Interviewer: The target is the arginine repressor from Streptococcus pneumoniae: MRKRDRHQLIKKMITEEKLSTQKEIQDRLEAHNVCVTQTTLSRDLREIGLTKVKKNDMVYYVLVNETEKIDLVEFLSHHLEGVARAEFTLVLHTKLGEASVLANIVDVNKDEWILGTVAGANTLLVICRDQHVAKLMEDRLLDLMKDK

The starting minibinder is: HRYYFRFKSNKELQALLRLLYKYLRDGDDDEARKALRRILELVDPNAKYLSEEQIDYQFQKFKDLYRRYMEARRRR

This is the structural model for those sequences.
């Protein structure tokens, strides 16, 4: 079985079941005729992005990237007082003092479409990869803010 | 409120951004930092409350961003 197919099987298993240990994951893989060493499985779990959470006195694996990913544009739409664009740069007005906080959130959560940020006192500049991305983000921000 | 930027014209902001990139490309960090400060003054009504340390921090962050951006474009 390819590494990619093994990772998909692990993801499916943790989505369908609350699995608490590597041994439980290993046993489920063996039930599907997939045998891996403990070292290989440990690397797989790190590469997939699994972590353990405690909820209701139960500890089990979850997908970090799927549970912690936020929609940056939707998030920003709740905190802005204005939006403009100059080519690939978004100019976002915030409340006084909030620009640096929002910049940190964007920097931690940005994908390849956002290269980075510059924060003023109440203005956040978002540097996009190109002006097509910036236009798409501008349009979506304006749509979301119009509904609010 | 989104119209607060229109009276400082997109053309002026675009010109300052081009100057900033030109100065970064030329390695003229002093002029690039001045251009970034002018951009902040143009777009941020409260830029006067930014300290020189805050501007220096934002400039160094932007310079690092620019270098990574230019490296990514060369690979295309």
């Amino acid at each position: 079985m390819r590494k990619r197919d093994r990772h998909q099987l692990i993801k499916k298993m943790i989505t369908e079941e609350k699995l608490s240990t590597q041994k439980e994951i290993q046993d489920r893989l063996e039930a599907h005729n997939v045998c891996v060493t403990q070292t290989t499985l440990s690397r797989d779990l790190r590469e997939i992005g699994l972590t353990k959470v405690k909820k209701n006195d139960m500890v089990y694996y979850v997908l970090v990237n799927e549970t912690e990913k936020i929609d940056l544009v939707e998030f920003l739409s709740h905190h802005l007082e204005g939006v403009a664009r100059a080519e690939f740069t978004l100019v976002l007005h915030t409340k006084l003092g909030e620009a640096s906080v929002l910049a940190n959130i964007v920097d931690v959560n940005k994908d390849e479409w956002i290269l980075g940020t510059v924060a003023g006192a109440n203005t956040l500049l978002v540097i996009c990869r190109d002006q097509h991305v910036a236009k798409l983000m501008e349009d979506r921000l304006l749509d979301l803010m119009k509904d609010k | 409120h989104r119209y607060y930027f229109r009276f400082k014209s997109n053309k002026e902001l675009q010109a300052l951004l081009r100057l900033l990139y030109k100065y970064l490309r030329d390695g003229d960090d002093d002029e690039a930092r001045k251009a970034l400060r002018r951009i902040l003054e143009l777009v941020d009504p409260n830029a006067k409350y930014l300290s020189e340390e805050q501007i220096d921090y934002q400039f160094q962050k932007f310079k690092d961003l620019y270098r990574r951006y230019m490296e990514a474009r060369r690979r295309r």

All structures and binding outcomes here are computational estimates, not measurements.

What do the binder substitutions Y4R and D44E do?

Designer: The mutant underperforms in silico. Unlike Y4, R4 engages the target, pairing with E138 and touching L142, but it sits near the like charge of target K135. Binder E44 keeps hydrogen bonds to the target's loop but stops packing against G120 and N122. Either change could be responsible.

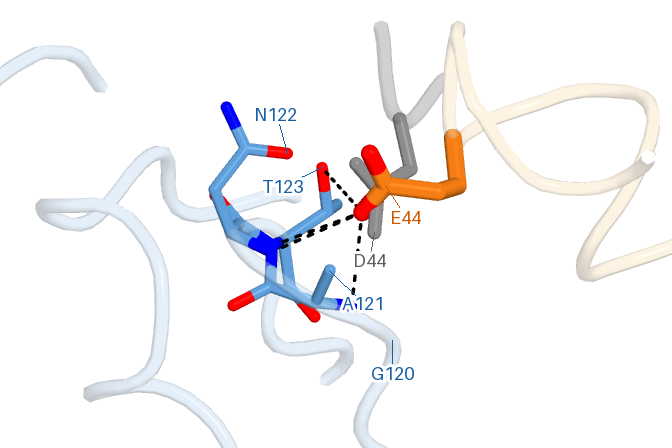
D44E beside target G120 to T123, with the old side chain gray, the new one orange and target residues blue. Only one of the repeated predictions is pictured each time, with dashes for its possible hydrogen bonds; the text follows the consensus of the predictions, so the two can differ.

Interviewer: What about L17Y, K61R, F62A and L65K?

Designer: That set is predicted to be very harmful, and the binder cannot be placed reliably. In the parent, the best design so far, F62 covers target V118 and I127, L65 meets target L115, and K61 pairs with target D107. Losing hydrophobic cover is a plausible cause.

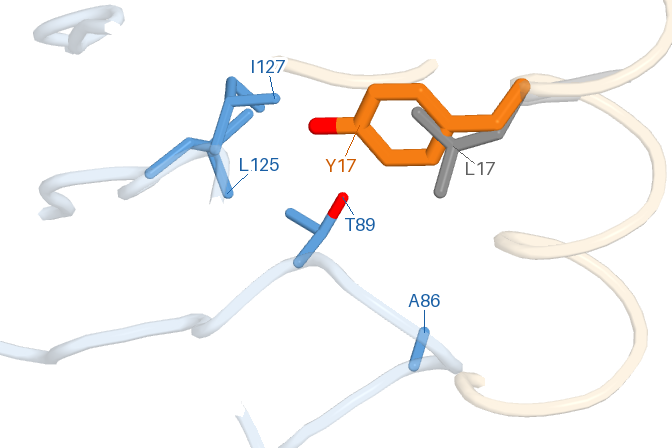
L17Y overlaid on the parent's pose, near target A86, T89, L125 and I127.

Interviewer: And V43L with D44E?

Designer: It is a poorer predicted binder, with an uncertain pose. The parent's V43 lies against target V91 and T123, where leucine may be too bulky, though D44E could also contribute.

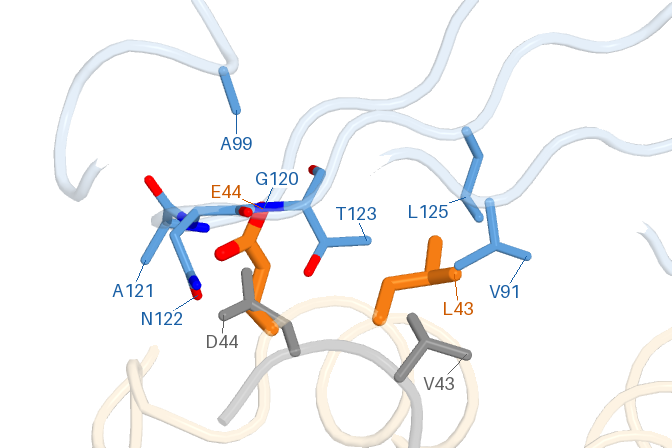
V43L and D44E overlaid on the parent's pose, near target V91 and G120 to T123.

Interviewer: How do Y4F and L40N fare?

Designer: They are inferior by the score and leave no trustworthy pose. Binder Y4 has no stable contact and L40 only grazes target V118 and G120, so the contacts explain little.

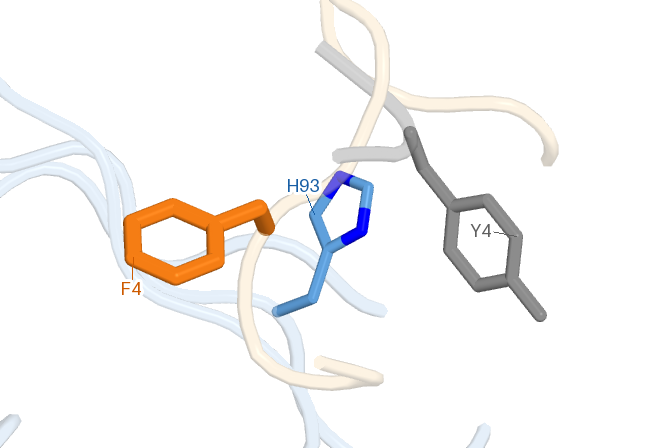
Y4F overlaid on the parent's pose, near target H93.

Interviewer: What does V43A do alone?

Designer: It is predicted to be helpful, and this mutant becomes the parent. Alanine gives up valine's packing and only brushes target H93 and T123. The binder shifts: its Q14 and Y21 gain hydrogen bonds to the backbone of target R85 and A86, and its L17 settles against A86, while its D44 loses target G120 and A121. The smaller side chain may let helix 2 seat better.

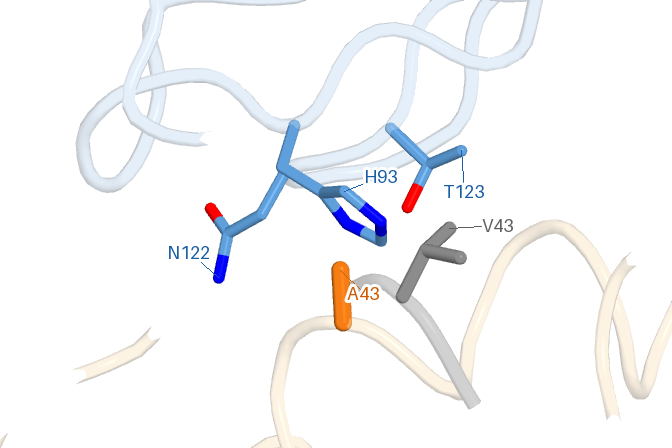
V43A near target H93, N122 and T123, with the old binder overlaid on the new pose.

Interviewer: What about I39L and L40V?

Designer: These are predicted to be strongly deleterious, leaving the pose unresolved. Both parent residues rest on target L125, and L40 also reaches target V118 and G120. As both substitutions stay hydrophobic, side-chain shape probably matters.

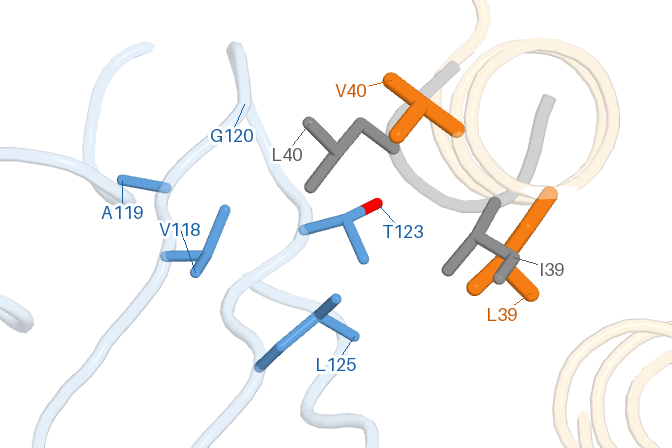
I39L and L40V beside target V118, G120 and L125.

Interviewer: And Y66D?

Designer: It is a far poorer predicted binder, without a dependable pose. Binder Y66 lies against target F88. A short, charged aspartate is presumably a poor partner for that aromatic ring.

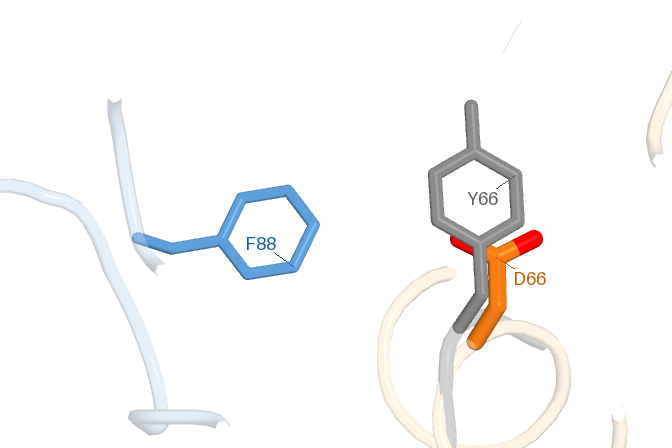
Y66D beside target F88.

Interviewer: What happens with Y4E and L17E?

Designer: The mutant underperforms badly in silico, and its placement is unclear. Binder Y4 makes only glancing contacts, but L17 sits on target A86, T89 and V91. Burying a charge on that largely nonpolar patch is the likelier cost.

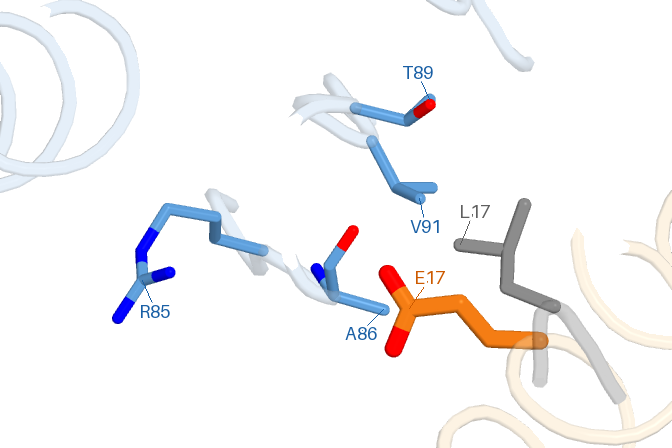
L17E overlaid on the parent's pose, near target R85, A86, T89 and V91.

Interviewer: How about K61V and F62V?

Designer: The pair is far inferior by the score, with no credible pose. Valine cannot reproduce binder K61's salt bridge to target D107, and probably cannot span target V118, L125 and I127 as F62 does. The two effects cannot be separated.

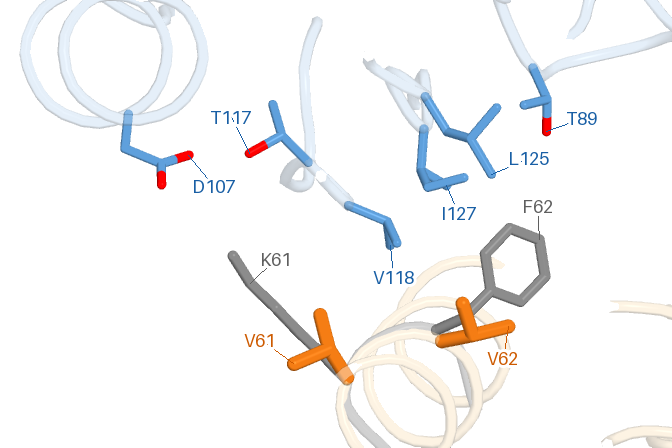
K61V and F62V near target D107, T117, V118, L125 and I127.

Interviewer: And Y3V with L40I?

Designer: Together they are predicted to be very harmful, and the docking is uncertain. Binder Y3 only skims target E81, whereas L40 fits against target V118, G120 and L125. Isoleucine, like valine, branches near the backbone, which may suit this spot poorly.

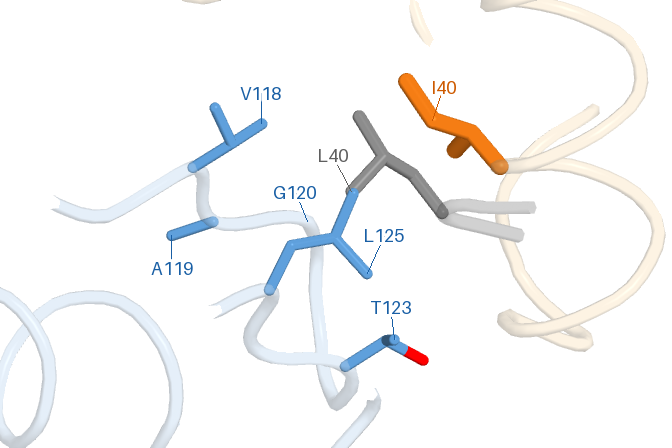
L40I beside target V118, G120 and L125.

Interviewer: What do L40Q, A43Q, L50Q and R68S do?

Designer: They give a much poorer predicted binder that has no settled pose. Polar glutamines replace two leucines that contact target G120 and add bulk at binder position 43. Serine probably cannot reach the backbone of target L115 as R68 does. Any of these could matter.

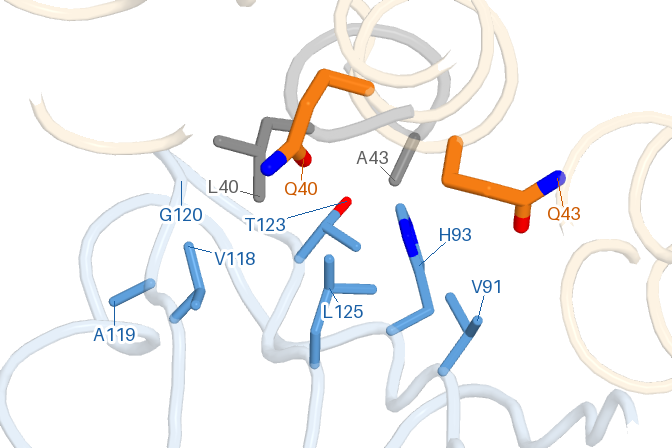
L40Q and A43Q near target H93, V118, G120, T123 and L125.

Interviewer: What about K48E and Q58K?

Designer: This mutant outperforms the parent in silico, and both substitutions carry forward. Binder position 48 makes no lasting contact either way. K58, like glutamine, lies on target V118 and hydrogen-bonds to the A119 backbone, while some packing on target A119 and G120 disappears. The contacts do not explain the gain.

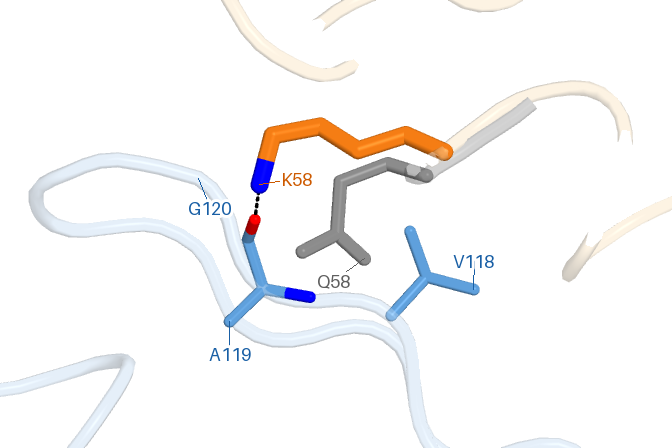
Q58K beside target V118, A119 and G120.

Interviewer: And F5Y with L65A?

Designer: The pair is predicted to be beneficial and is kept. Binder Y5 has no persistent contact, and A65 retains target L115 and I127 but gives up G116 and T117. Elsewhere, binder L40 trades target L125 for V118, binder K61 leaves V118, D44 regains target A121, and R76 pairs with target D130. Alanine may let the helix resettle, though its effect is not isolated.

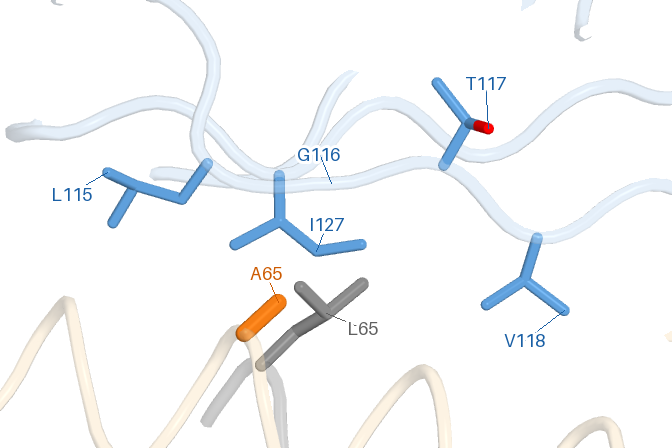
L65A beside target L115, G116, T117 and I127.

Interviewer: How do A43T and K58L fare?

Designer: They are predicted to be highly deleterious, with no reliable placement. Threonine puts a branched side chain back beside target T123, and leucine lacks lysine's amine for bonding to the backbone of target A119. Crowding, a lost bond or both may be responsible.

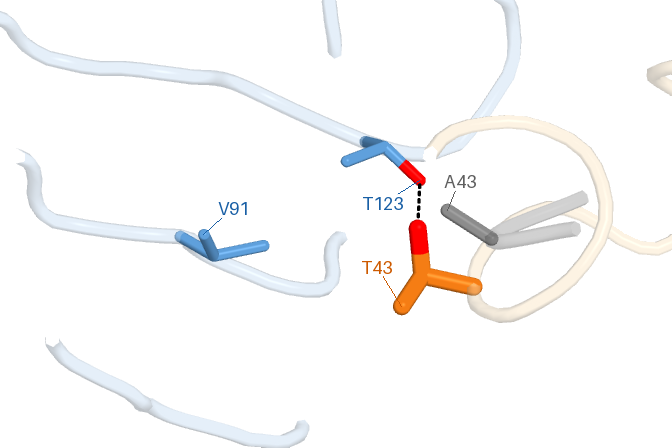
A43T beside target V91 and T123.

Interviewer: What about R6M, L17I, F62Y and A72E?

Designer: By the score, this mutant is far inferior. Binder I17 and Y62 preserve the old packing, Y62 adds a hydrogen bond to target T89, and E72 pairs with target R129. However, R6's salt bridge to target E81 goes, as do binder N10's contact with target A84 and binder Y21's bond to target A86. The new polar contacts apparently fail to compensate.

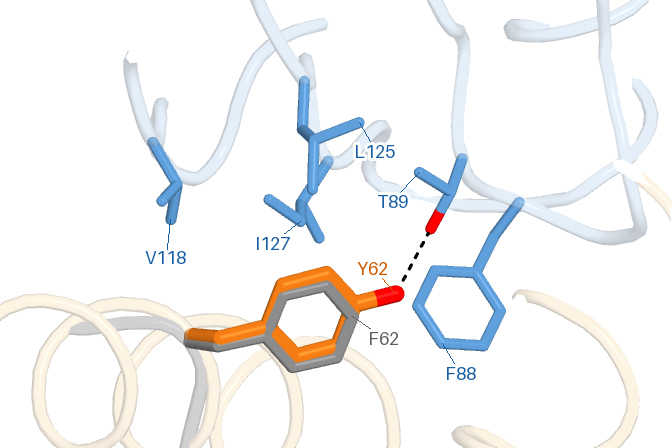
F62Y near target T89, V118, L125 and I127.

Interviewer: And F7Y with R76Q?

Designer: The pair is predicted to be neutral, so the parent stays. Neither ring at binder position 7 holds a contact. Q76 loses the salt bridge to target D130 but also removes a positive charge near target R129, and these effects may cancel.

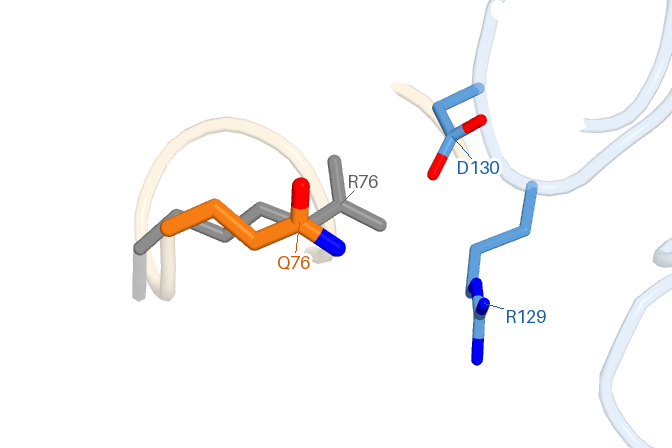
R76Q beside target R129 and D130.

Interviewer: What does I39V do?

Designer: It underperforms in silico. Valine still meets target L125, but binder R76 loses its salt bridge to target D130. Trimming the side chain may subtly alter how the binder sits, though the local contacts show no cause.

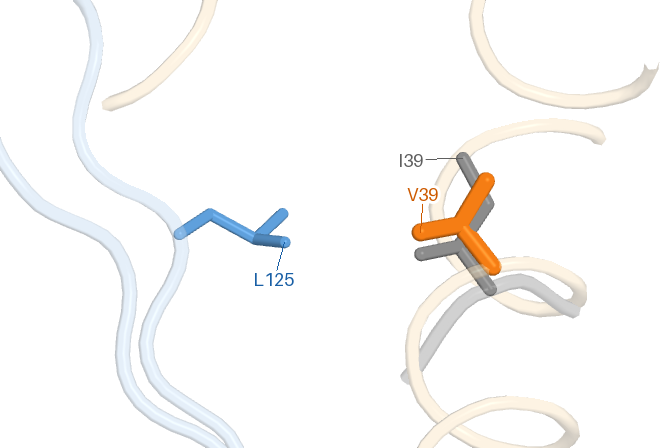
I39V beside target L125.

Interviewer: How about F7Y, L40F, I55L and A72L?

Designer: This mutant is superior by the score, and all four are kept. Binder L40 contacts only target V118, whereas F40 spreads across V118, A119, G120 and L125, as binder I39 leaves L125. Y7 now meets target H93, and L72 rests on target L115 and R129, where alanine hardly reaches R129. Binder position 55 stays off the interface. Broader packing probably helps, but no single substitution can take the credit.

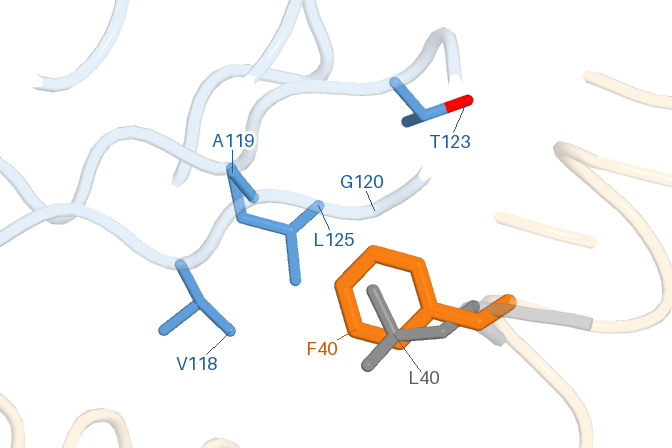
L40F beside target V118, A119, G120 and L125.

Interviewer: Which design is best overall?

Designer: That mutant, a far better predicted binder than the start, with a confidently modelled interface. It carries F5Y, F7Y, L40F, V43A, K48E, I55L, Q58K, L65A and A72L: HRYYYRYKSNKELQALLRLLYKYLRDGDDDEARKALRRIFELADPNAEYLSEEQLDYKFQKFKDAYRRYMELRRRR

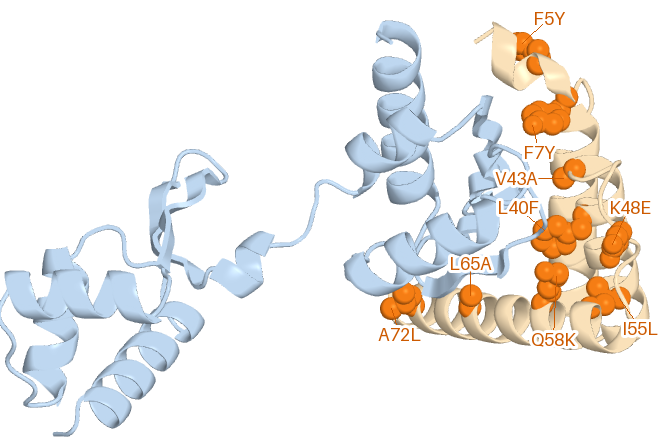
The final complex, with the target pale blue, the binder pale orange and side chains that differ from the start as orange spheres.

Interviewer: What does this target want from a binder?

Designer: The predictions favor hydrophobic cover over the target's strands: binder F40 and F62 on the patch formed by target V118, L125 and I127, L17 on target A86 and T89, and A65 and L72 on target L115. Binder Y21, Y66 and Y69 supply aromatic rings around target F88. Hydrogen bonds to the target's backbone surround this core, from binder Q14, Y21, D44, K58, K61 and R68.

The clearest evidence, from single substitutions, favors a small alanine at binder position 43, tyrosine over aspartate at 66, and isoleucine over valine at 39. With less certainty, the combined mutants argue against polar or beta-branched residues at 40, bulk at 43, charge at 17, and replacing D44, K61 or F62.